# Side-chain swaps in a minibinder against 2-amino-4-hydroxy-6-hydroxymethyldihydropteridine diphosphokinase

The target is 2-amino-4-hydroxy-6-hydroxymethyldihydropteridine diphosphokinase from Bacilli.

Target sequence: MPVETHHAYIALGSNIEPRREFLNRAIKALDRNESTSVVQKSHIYETVPKGYADQADFLNMVLEVETTCDPFALLGIAQQIEDDLNRVRTIKNGPRTIDVDLLAYEDQIIDHEILELPHPRIQERAFVLFPMAEIAADFVLPGTGQTIQALRDALPEAEKADVRIYE

Starting binder: SEMERIIEKLLNAETQDEFFALVKKALRALAKEPDPEEQARELEMIKEAVEYKAKKAGYARYFDLNR

Predicted starting complex, target first:
Amino acid sequence: MPVETHHAYIALGSNIEPRREFLNRAIKALDRNESTSVVQKSHIYETVPKGYADQADFLNMVLEVETTCDPFALLGIAQQIEDDLNRVRTIKNGPRTIDVDLLAYEDQIIDHEILELPHPRIQERAFVLFPMAEIAADFVLPGTGQTIQALRDALPEAEKADVRIYE
Amino acid sequence: SEMERIIEKLLNAETQDEFFALVKKALRALAKEPDPEEQARELEMIKEAVEYKAKKAGYARYFDLNR
């Protein structure tokens, strides 16, 4: 029997320069893993800080991946990528160079001590919903009955205003 | 097995930081297991150990997405 593939959405975030390079390295790591491949990627988005003089705090993007892993094994891959890319920290508990977070895994709903899917805060976050809507506008978020596009459009205007395309 | 050794250490963890580090190690080992039946058994070992230890020690849920 052929090995069955599944689709998942993963959020990438980086707030330590070179932010773009860390995003690119995470994408390559996912695509080169035996059990995963990146099949779509959004533009990179930046959260605009309040005020006007400063660097953006985060670059964010969303990926669609195909995987042969179940959600927990996929979590293991994500955490390995984080550890590999964050391994060069010189200060204990210092800033993280990359976050690799699972957003959704097909229509599965998981509520466990080590994994909650869909991610419980997707509906609140423009920096997730805007890139996710770019590549998956019609995806119905499990448990909500709403598409990603509808969830994005329902965000408060102040939250929507915090995000802009970076590339 | 490697997973059995990780689970034993996880159950004996004395701090929340040690517990989370061992959960991460277990999940990484799980992702590398090529046999689907063995991977399913390893997943159940992880879930059971995490549930037991988290309840006994009162640790917070394992992780939160980026803040």

Every structure and effect on binding described here comes from computation, not experiment.

## Ala31 to glycine

With glycine in place of the binder's Ala31, the design ranks worse. This helix 2 alanine rests against the target's Ala73 and Gly76, whereas glycine only grazes Ala73. Losing the methyl group probably loosens the fit, and glycine also tends to destabilize helices.

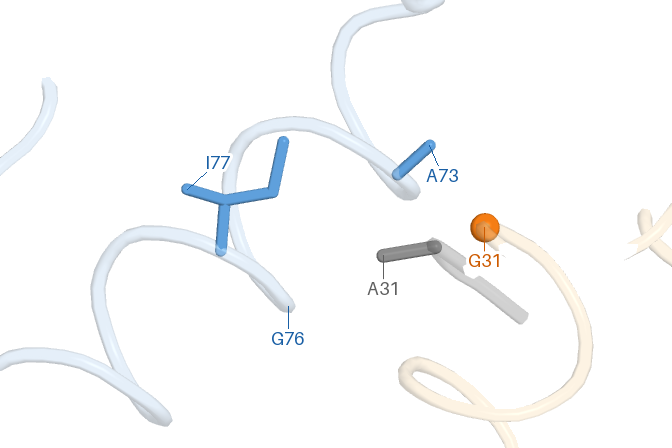
Glycine in place of Ala31, with the old side chain gray, the new residue orange, and target residues Ala73, Gly76 and Ile77 blue. The close-ups each come from a single predicted structure, whose polar contacts are dashed; some don't hold up in repeat predictions, and the text doesn't count them.

## Leu65 to serine

Serine in place of Leu65 ranks far better and is carried forward. Neither residue, in the binder's tail loop, holds a steady target contact, so the effect may be indirect. Nearby, the binder's Phe63 gains a backbone hydrogen bond with target Glu113 and packing against Glu116.

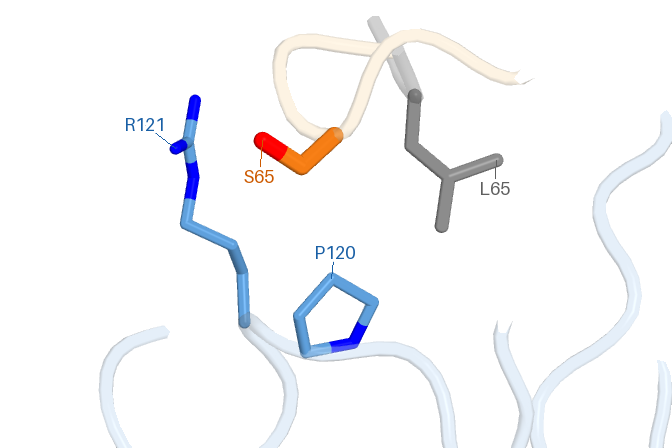
Serine in place of Leu65 near target Pro120 and Arg121, with the old binder laid onto the new pose.

## Lys47 to threonine, Arg67 to lysine

Threonine in place of Lys47, together with lysine in place of Arg67, has a strongly negative predicted effect. In helix 3, threonine still meets the target's Phe72 and His112. At the binder's last position, lysine loses arginine's salt bridges to target Glu82 and Asp101. That may be costly, but neither swap is tested alone.

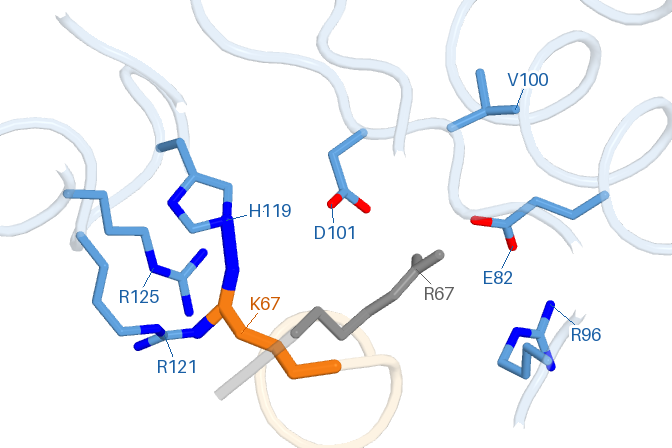
Lysine in place of Arg67, with target residues including Glu82, Asp101 and Arg121.

## Phe63 to alanine

Alanine in place of Phe63 makes the design more likely to bind, by the model, and joins Ser65 in the best design so far. This loop position keeps its backbone bond to target Glu113 and its contacts with Ile114 and Leu115, giving up only Glu116. The ring appears unnecessary for holding the loop there.

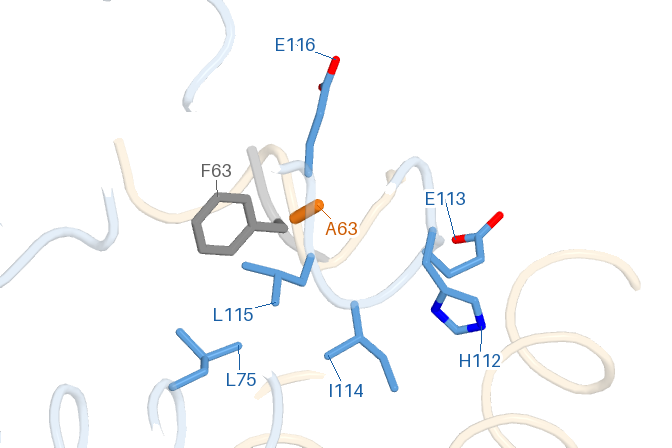
Alanine in place of Phe63, beside target Glu113, Ile114, Leu115 and Glu116.

## Leu27 to tryptophan

The variant with tryptophan in place of Leu27 ranks far worse. Leucine reaches from helix 2 to the target's hydrophobic Leu75 and Ile114. Tryptophan may be too bulky for that space, though the model cannot place this variant reliably enough to show its contacts.

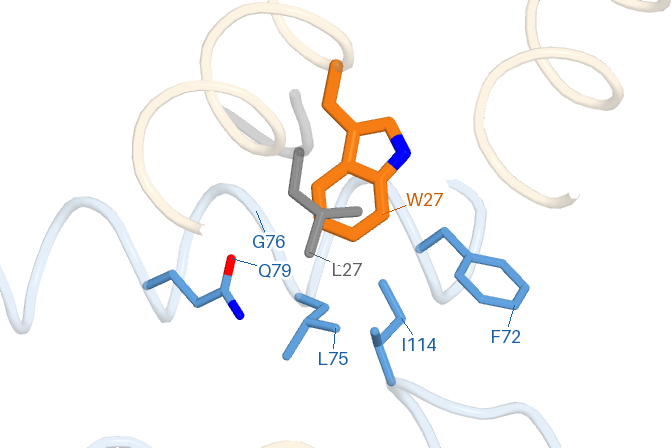
Tryptophan in place of Leu27, with target residues including Phe72, Leu75 and Ile114.

## Leu27 to methionine, Ala63 to tyrosine

Combining methionine in place of Leu27 with tyrosine in place of Ala63 makes binding much less likely, by the model. Methionine trades target Leu75 for Phe72. Tyrosine hydrogen-bonds to the backbone of target Leu102, but loses the backbone pairing with Glu113 and the contact with Ile114. Either change could be responsible.

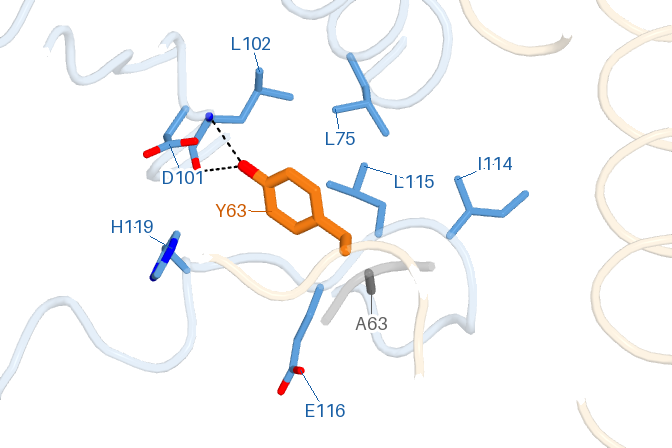
Tyrosine in place of Ala63, with target residues including Leu102, Ile114 and Leu115.

## Leu43 to lysine, Glu51 to threonine

For lysine in place of Leu43 plus threonine in place of Glu51, both in helix 3, the predicted effect is strongly negative. Lysine stays against target Phe72 and adds a salt bridge to Asp70. Threonine hydrogen-bonds to target His112 and Glu113, but its packing moves from the first to the second. New polar contacts may not repay the loss of the original fit.

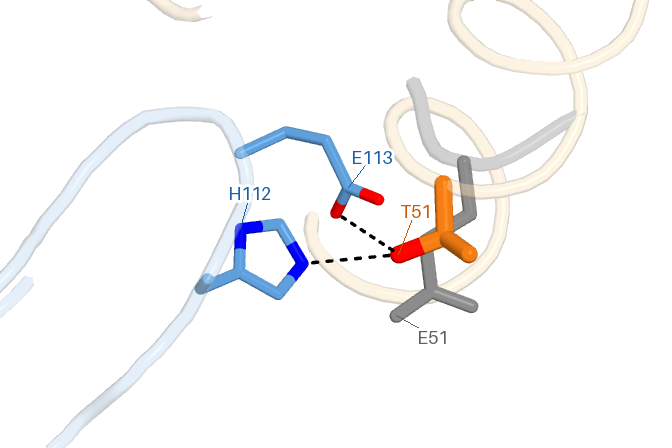
Threonine in place of Glu51, beside target His112 and Glu113.

## Leu43 to histidine, Arg61 to glutamine

Histidine in place of Leu43 and glutamine in place of Arg61 together rank far worse. Leucine lies against target Phe72, while the loop arginine forms salt bridges with target Asp111 and Glu116, which neutral glutamine cannot do. The variant has no dependable modelled placement, so the cause stays uncertain.

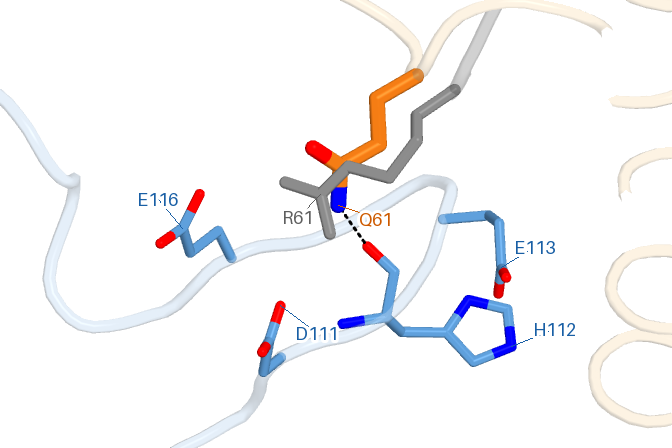
Glutamine in place of Arg61, with target Asp111, His112, Glu113 and Glu116.

## Lys47 to leucine

By the model, leucine in place of Lys47 leaves the design much less likely to bind. Both side chains touch target Phe72 and His112, so local contacts do not explain it. Elsewhere, the binder's Arg61 loses its salt bridge to target Glu116, and its Ala63 parts from target Ile114.

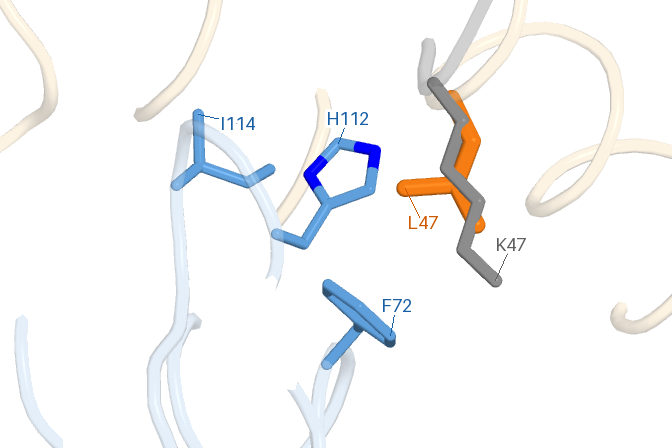
Leucine in place of Lys47, near target Phe72, His112 and Ile114.

## Lys47 to tyrosine, Ala60 to lysine

A variant with tyrosine in place of Lys47 and lysine in place of Ala60 ranks far worse. Tyrosine keeps the contacts with target Phe72 and His112, and loop position 60 loses only a glancing touch on target Glu113. These small differences leave the drop unexplained.

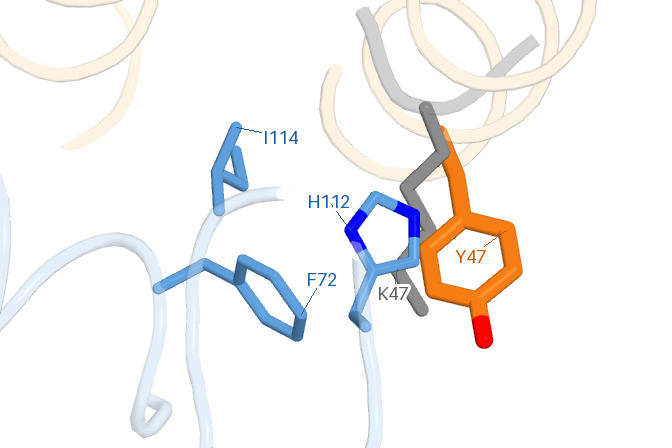
Tyrosine in place of Lys47, near target Phe72, His112 and Ile114.

## Tyr62 to phenylalanine

Phenylalanine in place of Tyr62 ranks about the same and is not kept. Removing the hydroxyl costs this loop residue its hold on target Gln79, but the backbone bond to Glu113 and packing against Ile114 survive. Those seem to be the more important contacts.

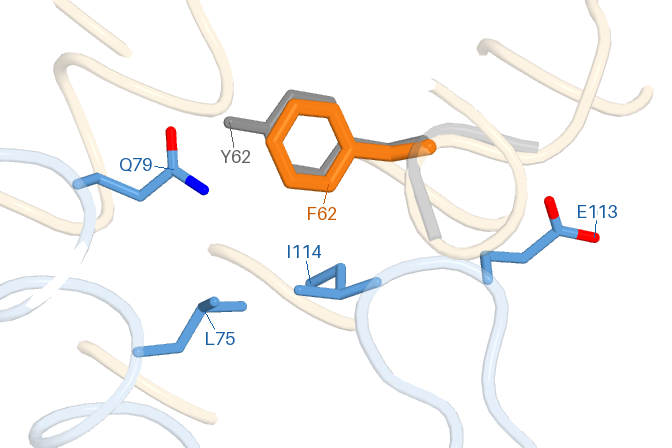
Phenylalanine in place of Tyr62, among target Leu75, Gln79, Glu113 and Ile114.

## Glu51 to histidine

The predicted effect of histidine in place of Glu51 is strongly negative. Glutamate hydrogen-bonds to and lies against target His112, whereas histidine turns to Glu113. The whole binder shifts, and its Ala63 loses the backbone bond to target Glu113. This suggests that the glutamate helps keep the partners aligned.

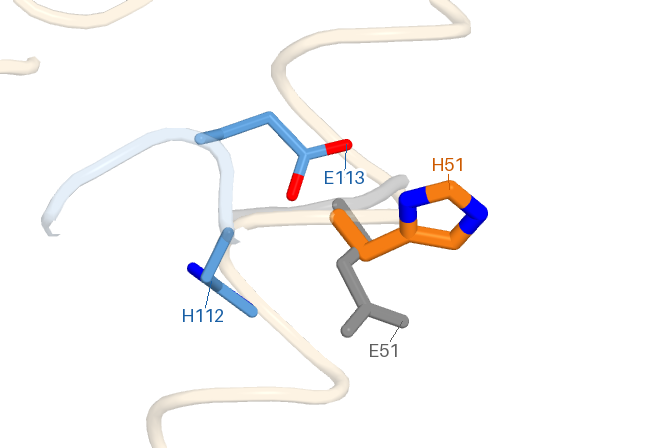
Histidine in place of Glu51, beside target His112 and Glu113.

## Arg61 to lysine

Lysine in place of Arg61 ranks far worse. The salt bridges to target Asp111 and Glu116 remain, but the hydrogen bond to the His112 backbone disappears, and the binder's Tyr62 lets go of target Gln79. Charge alone seems insufficient: arginine's broad guanidinium group can donate hydrogen bonds across a wider span than lysine's amine.

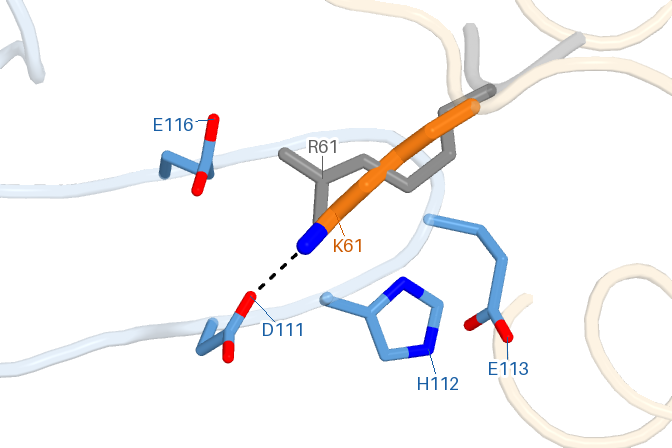
Lysine in place of Arg61, with target Asp111, His112, Glu113 and Glu116.

## Ile46 to alanine

With alanine in place of Ile46, the predicted effect is roughly neutral, so isoleucine stays. Both residues only brush target Ile114 from helix 3, which may be why trimming the side chain matters little.

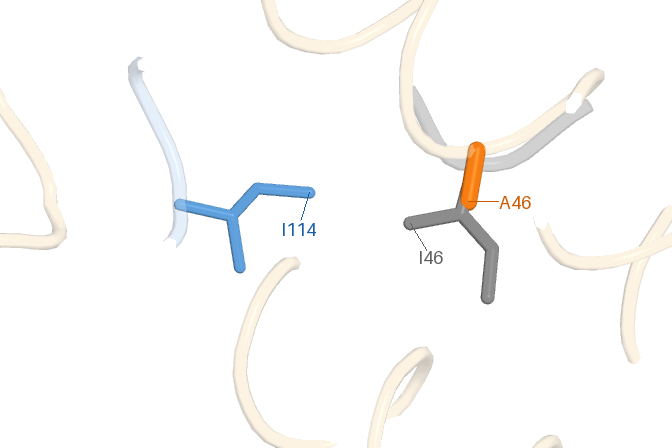
Alanine in place of Ile46, near target Ile114.

## Ala31 to methionine

Methionine in place of Ala31 makes binding far less likely, by the model. It keeps alanine's contacts with target Ala73 and Gly76 and adds Ile77, yet the binder's Glu51 loses its grip on target His112. A long side chain where the helices approach closely may disturb the fit further along.

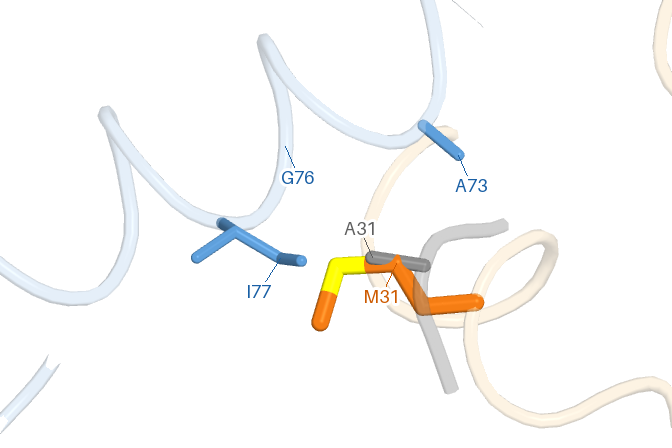
Methionine in place of Ala31, against target Ala73, Gly76 and Ile77.

## Leu27 to lysine, Arg28 to leucine

With lysine in place of Leu27 and leucine in place of Arg28, the design ranks far worse, and no reliable bound arrangement emerges. Lysine would bring a charge toward the target's nonpolar Leu75 and Ile114, while leucine cannot reproduce arginine's polar bonds to target Gln80 and Asp83. Their effects cannot be separated.

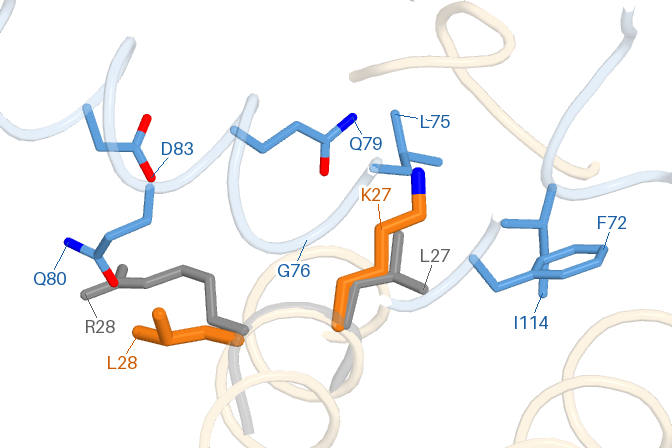
Lysine in place of Leu27 and leucine in place of Arg28, laid onto the earlier pose near target Leu75, Gln80, Asp83 and Ile114.

## Asn66 to glutamate

Glutamate in place of Asn66 has a large negative predicted effect. In the tail, asparagine only skims target Arg96, and glutamate only skims Asn93 and Arg125. However, the binder shifts, and its Ala63 separates from target Glu113, Ile114 and Leu115. The added charge may draw the loop out of position.

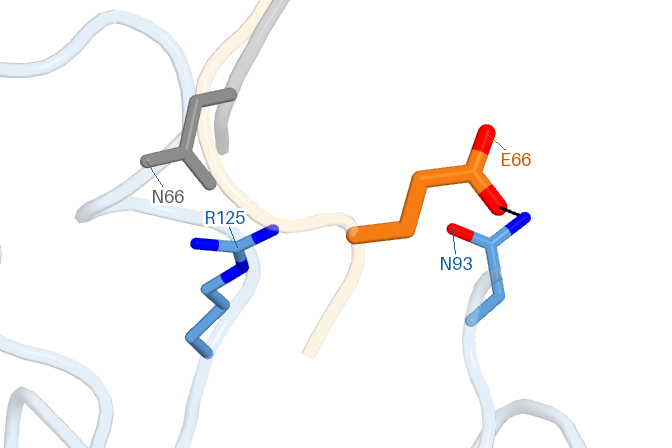
Glutamate in place of Asn66 near target Asn93 and Arg125, with the old binder laid onto the new pose.

## Arg28 to isoleucine, Ser65 to leucine

Isoleucine in place of Arg28, with leucine in place of Ser65, ranks better, and both swaps are kept. Isoleucine gives up arginine's polar bonds to target Gln80 and Asp83 and lies against Gln79 and Gln80. The binder's Lys32 now hydrogen-bonds to that Gln80, and its Asn66 and Arg67 gain backbone hydrogen bonds to target Arg121 and Arg125, respectively.

Position 65 still has no lasting contact. Neither swap can take sole credit, and serine's earlier advantage may depend on the surrounding sequence.

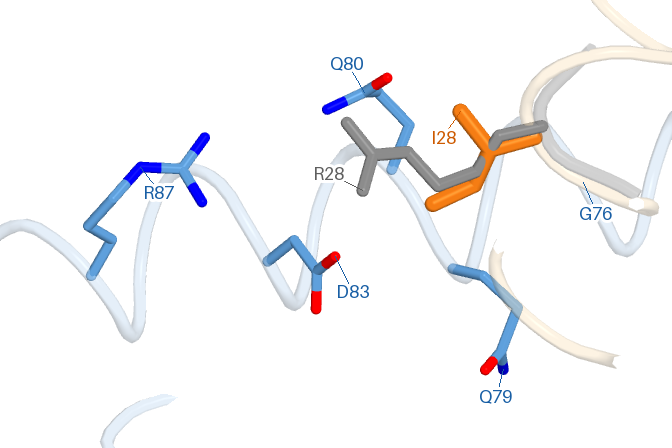
Isoleucine in place of Arg28, with target residues including Gln79, Gln80 and Asp83.

## What the predictions favor

This last variant is the best overall and ranks far better than the start, with a confidently predicted interface. Since position 65 is leucine again, it differs only by isoleucine in place of Arg28 and alanine in place of Phe63.

Final binder: SEMERIIEKLLNAETQDEFFALVKKALIALAKEPDPEEQARELEMIKEAVEYKAKKAGYARYADLNR

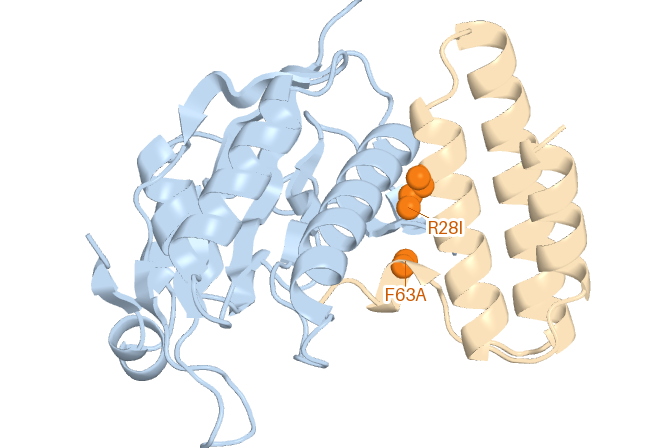
The final complex, with the target pale blue, the binder pale orange, and the changed side chains Ile28 and Ala63 as orange spheres.

Against the target's Phe72, Ala73, Leu75 and Ile114, the predictions favor a hydrophobic binder face built from Leu27, Leu30, Leu43 and Val50. Opposite target Gly76, alanine at position 31 is preferred to both glycine and methionine. Around target His112, the binder's Lys47 and Glu51 are favored over every replacement tried.

In the binder's loop, the model prefers arginine at 61 for the target's acidic Asp111 and Glu116, accepts tyrosine or phenylalanine at 62, and favors small alanine at 63. The backbones of those last two pair with target Glu113.

The predictions argue against tryptophan at binder position 27, glutamate at 66, and swaps that disturb this backbone pairing. Variants with polar residues at 27 or 43 also fare poorly, though each carries a second swap.